Scientist: The starting design is a nanobody against a putative bacterial PIN family toxin from a toxin-antitoxin system.

Target: MIKIILDSNVIISGIVFGGKPRELLSHIVEGRLTLYLSKFIVDEILEILKRKFKYTQPMLFAVETELLSISVIIEPDNEINYIADDEDDNKILECAVSGGCDYIISGDHHLLSIAKYESIEIKSVSDFLDTI

Starting design: QVQLVESGGGLVQPGGSLRLSCAASGFTVSNYEMAWFRQAPGKEREGVSWLMWFASLRTYVDSVKDRFTISRHNANNTVYLQMNMLKPEDTAIYYCAAAREYSFDFDESIVDYWGQGTQVTVSS

How does it sit?

Colleague: All structures and binding effects here are computed, not measured. Numbering runs sequentially along each chain, without an antibody scheme. CDR2 lies against target helices: binder Trp53 meets target Arg22, Leu25 and Ser26, while binder Phe54 nestles among target Ile15, Val63, Glu66, Leu67 and Ile70. This is our first working design.

Scientist: Do p.Phe54Leu in that patch and p.Phe104Leu, replacing a CDR3 ring against target Met59, leave binding unchanged?

Colleague: No, predicted binding goes down. No reliable pose emerges, but leucine may fill these spaces less fully.

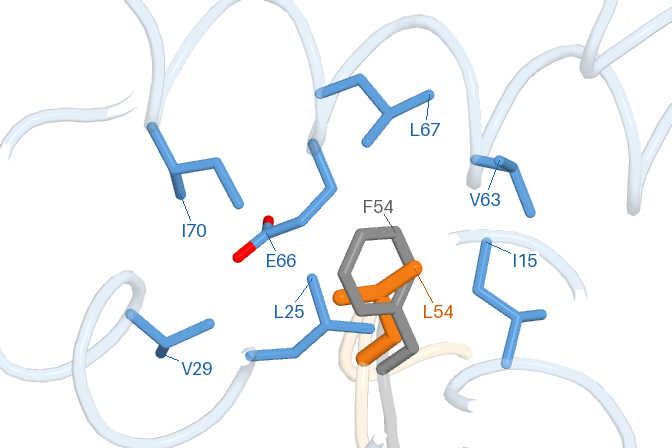
Binder p.Phe54Leu near target Ile15 and Val63, with the old side chain gray, the new orange and target residues blue. Throughout, dashed lines are the polar contacts of just the one model drawn; a bond that most other predictions lack is treated as absent in the text.

Scientist: Binder Glu33, in CDR1, forms a salt bridge with target Arg22, which binder Trp53 also touches. How does p.Glu33Trp with p.Trp53Glu rank?

Colleague: Far below the working design in predicted binding, with its placement uncertain. A charge may poorly replace tryptophan's broad packing surface.

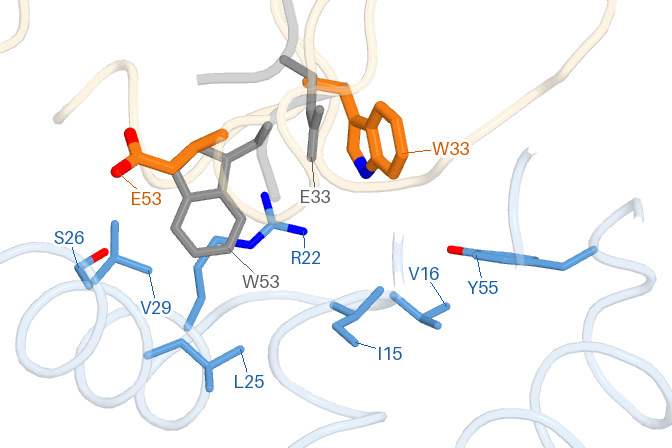
Binder p.Glu33Trp and p.Trp53Glu near target Arg22 and Leu25.

Scientist: Would p.Phe54Leu be a step backward alongside p.Tyr102Phe, at a CDR3 position without steady contact?

Colleague: Yes, modelled binding worsens, and the pose is unresolved. Suspicion falls on the recurring leucine.

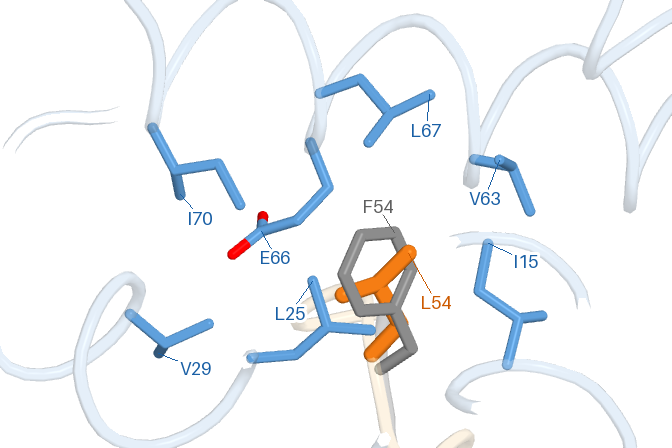
Binder p.Phe54Leu near target Leu67 and Ile70.

Scientist: In CDR2, Ala55 touches target Ala62, and binder Leu57 touches target Met59. Keep or toss p.Ala55Asn with p.Leu57Ala?

Colleague: Toss; predicted binding worsens greatly, leaving no dependable pose. Asparagine may crowd the helix while alanine gives up nonpolar packing.

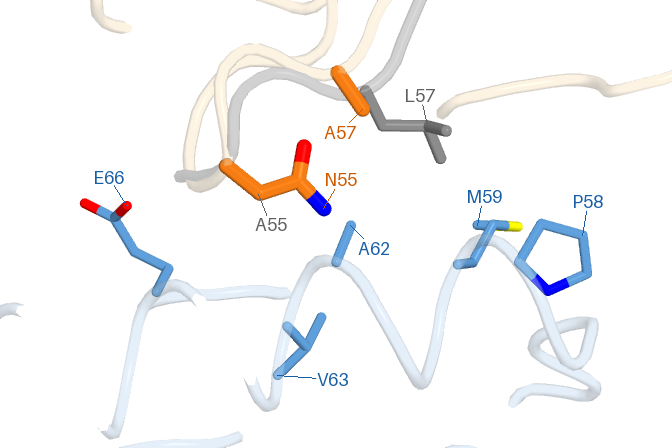
Binder p.Ala55Asn and p.Leu57Ala near target Met59 and Ala62.

Scientist: Back at the rings against target Val63 and Met59, do p.Phe54Asn and p.Phe104Val leave binding unchanged?

Colleague: No, computed binding drops sharply. The new contacts are uncertain, but a polar amide probably suits that greasy patch poorly.

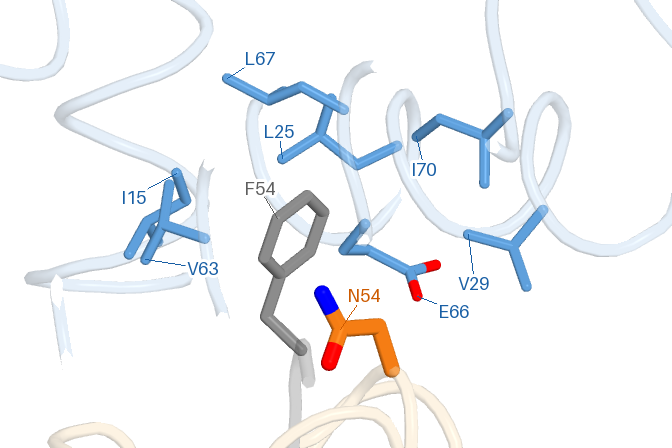
Binder p.Phe54Asn near target Ile15, Val63 and Leu67.

Scientist: Where does p.Phe54Leu rank when paired with p.Leu57Met, beside target Met59?

Colleague: Below the working design in the predictions, without a settled pose. Different partner mutations with the same result suggest that losing the ring matters.

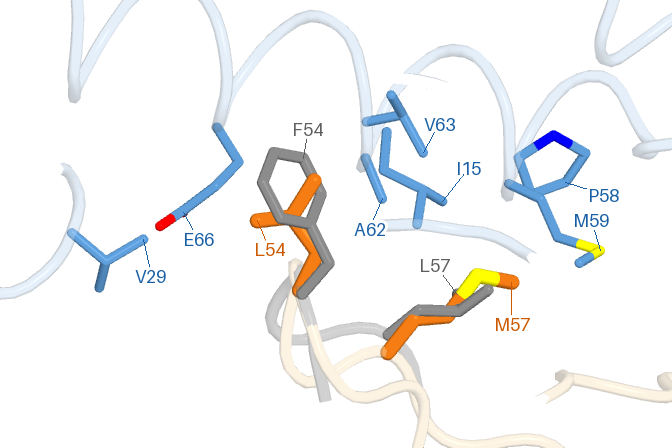
Binder p.Phe54Leu and p.Leu57Met near target Met59 and Val63.

Scientist: Would p.Trp53Thr and p.Leu57Ile, changing the side chains against target Arg22 and Met59, be a step backward?

Colleague: Yes, binding is expected to weaken. The placement is unclear, though threonine probably cannot cover what tryptophan does.

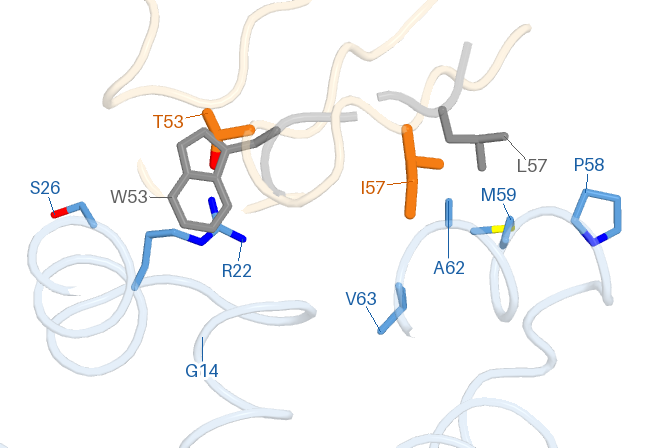
Binder p.Trp53Thr and p.Leu57Ile near target Arg22 and Met59.

Scientist: Keep or toss p.Leu57Ile with p.Arg100Ile, replacing a CDR3 arginine that has no lasting contact?

Colleague: Keep; predicted binding improves greatly, making this the working design. Binder Ile57 touches target Ala62 as well as Met59. Binder Ile100's backbone hydrogen-bonds to target Arg22, and binder Trp53 gains a hydrogen bond to target Ile15's backbone. Better packing or less positive charge near the target arginine could explain it.

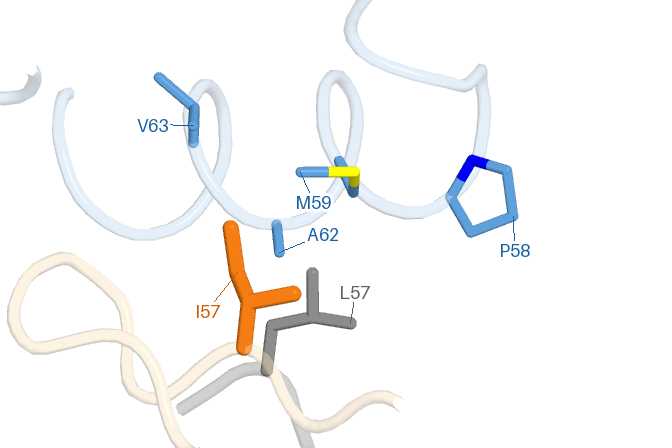
Binder p.Leu57Ile near target Met59 and Ala62.

Scientist: Both binder Trp53 and Phe54 now touch target Ile15 and Leu25. Do p.Trp53Gln and p.Phe54Leu leave binding unchanged?

Colleague: No, modelled binding falls steeply, with no trustworthy pose. Removing both rings probably hollows out the interface.

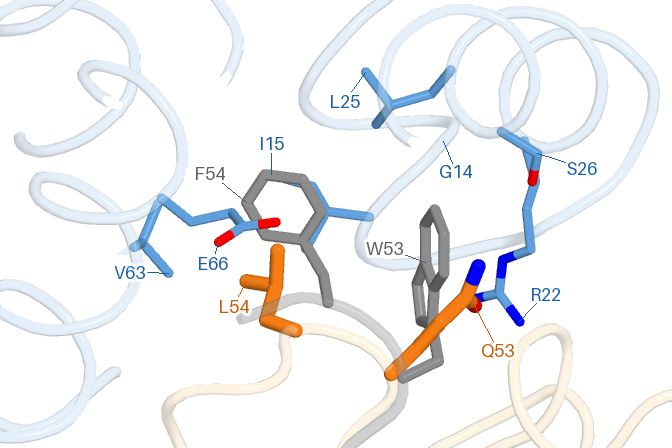
Binder p.Trp53Gln and p.Phe54Leu, laid onto the earlier pose, near target Ile15 and Leu25.

Scientist: In CDR2, Met52 rests against target Tyr55 and Met59. How does p.Met52Ser rank with p.Ile100Tyr, where the backbone holds target Arg22?

Colleague: Below the working design, by prediction. Binder Tyr100 keeps that bond, but Ser52 makes no steady contact and Glu33 loses its salt bridge. Lost methionine packing may contribute.

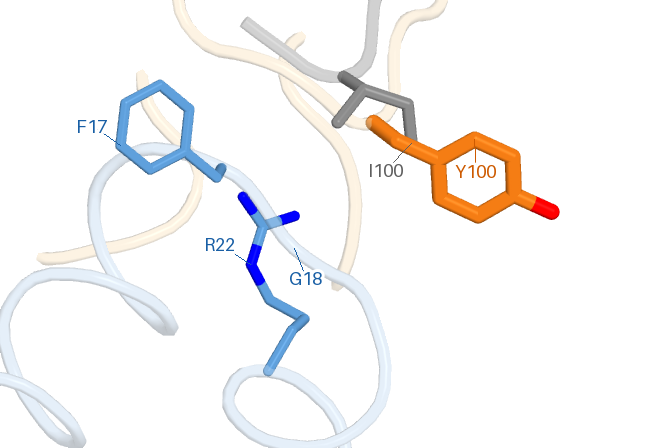
Binder p.Ile100Tyr near target Phe17 and Arg22.

Scientist: Would p.Glu33Asn, at the salt bridge to target Arg22, be a step backward with p.Ser56Gly, at a CDR2 position lacking steady contact?

Colleague: No, a predicted step forward, and both join the working design. Binder Asn33 only grazes target Arg22, and the glycine adds no stable contact. The bridge appears dispensable, but the contacts don't explain the gain.

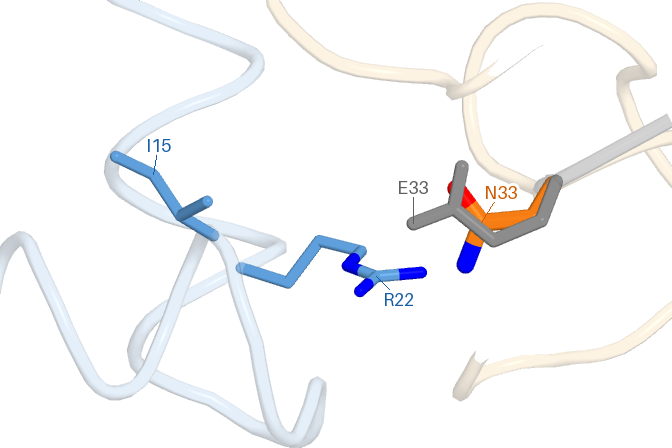
Binder p.Glu33Asn near target Ile15 and Arg22.

Scientist: In CDR1, Tyr32 brushes target Arg22; in CDR3, Ala99 has no regular target partner. Keep or toss p.Tyr32Glu with p.Ala99Pro?

Colleague: Toss; computed binding is far worse, although binder Glu32 forms a salt bridge with target Arg22. Among other shifts, binder Asn31 loses its hydrogen bond to target Ser26, and binder Met52 leaves target Met59. Proline may distort the loop.

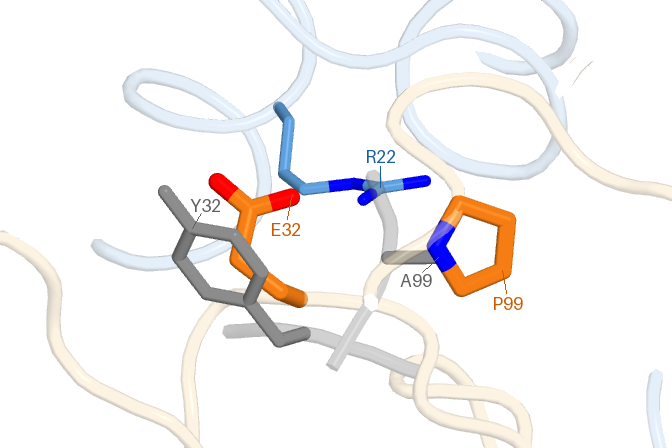
Binder p.Tyr32Glu and p.Ala99Pro near target Arg22.

Scientist: Do p.Asn33Arg, beside target Arg22, and p.Trp53Ile, replacing the ring bonded to target Ile15, leave binding unchanged?

Colleague: No, predicted binding plunges, and no pose is convincing. Isoleucine's side chain cannot donate that hydrogen bond, and the arginines may repel each other.

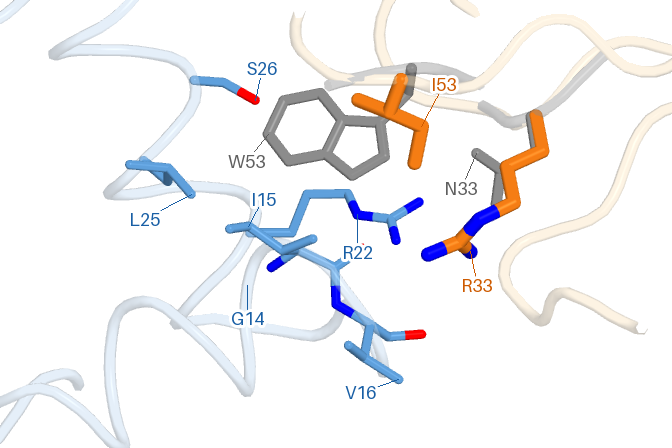
Binder p.Asn33Arg and p.Trp53Ile, laid onto the earlier pose, near target Ile15 and Arg22.

Scientist: Binder Ala55 now touches target Ala62 and Glu66. How does p.Ala55Asp rank with p.Tyr32Lys, at the light contact with target Arg22?

Colleague: The variant is predicted far below the working design. Binder Asp55 meets target Ala62 and Val63, while binder Met52, Trp53 and Phe54 each lose some packing. Repulsion from target Glu66 is plausible, though the lysine could also hurt.

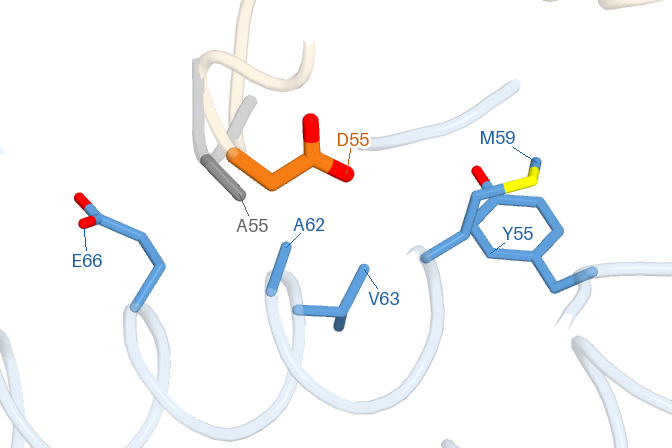
Binder p.Ala55Asp near target Ala62, Val63 and Glu66.

Scientist: The backbones of binder Asn31 and Ile100 bond to target Arg22, and the asparagine also bonds to target Ser26. Would p.Asn31Thr with p.Ile100Ser be a step backward?

Colleague: No, modelled binding steps forward, and both are kept. The bond to target Ser26 goes, while those to Arg22 stay. Binder Ser100 adds a hydrogen bond to target Phe17's backbone, binder Glu101 settles against that residue, and binder Trp53 reaches target Ser26. The small hydroxyl may help, though neither mutation is tested alone.

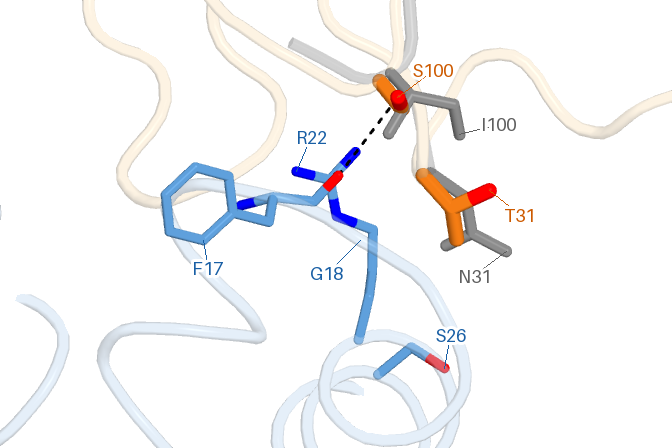
Binder p.Asn31Thr and p.Ile100Ser near target Phe17, Arg22 and Ser26.

Scientist: Which design comes out best overall?

Colleague: This one, predicted to bind far better than the start, with a confidently modelled interface. It carries p.Asn31Thr, p.Glu33Asn, p.Ser56Gly, p.Leu57Ile and p.Arg100Ser.

Final design: QVQLVESGGGLVQPGGSLRLSCAASGFTVSTYNMAWFRQAPGKEREGVSWLMWFAGIRTYVDSVKDRFTISRHNANNTVYLQMNMLKPEDTAIYYCAAASEYSFDFDESIVDYWGQGTQVTVSS

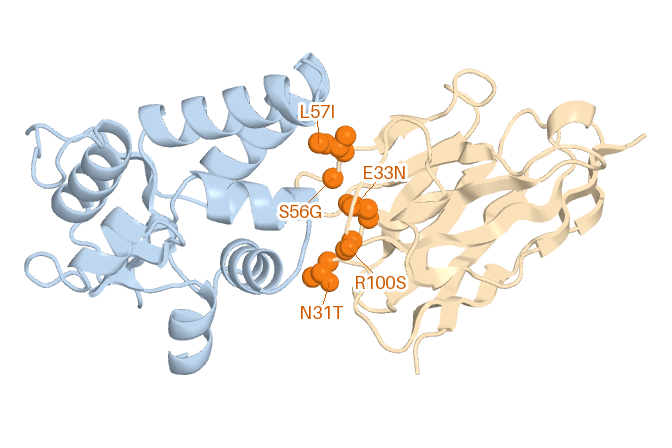
The final complex, with the target pale blue, the binder pale orange and side chains that differ from the start as orange spheres.

Scientist: So what does this target want from a binder?

Colleague: The predictions favor an aromatic CDR2 core: binder Trp53 hydrogen-bonding to the backbone of target Gly14 and Ile15, and binder Phe54 filling the largely nonpolar patch between helices. Around it, they favor a small Ala55 on the binder, with its Met52, Ile57, Tyr102 and Phe104 gathered at target Met59. Target Arg22 is held by the backbones of binder Thr31 and Ser100, with no salt bridge needed, and that serine also reaches target Phe17's backbone.

Because the mutations come in pairs, individual roles remain inferences. Still, the predictions argue against smaller side chains at binder positions 52 to 54, larger polar ones at 55, charge at 32 and proline at 99.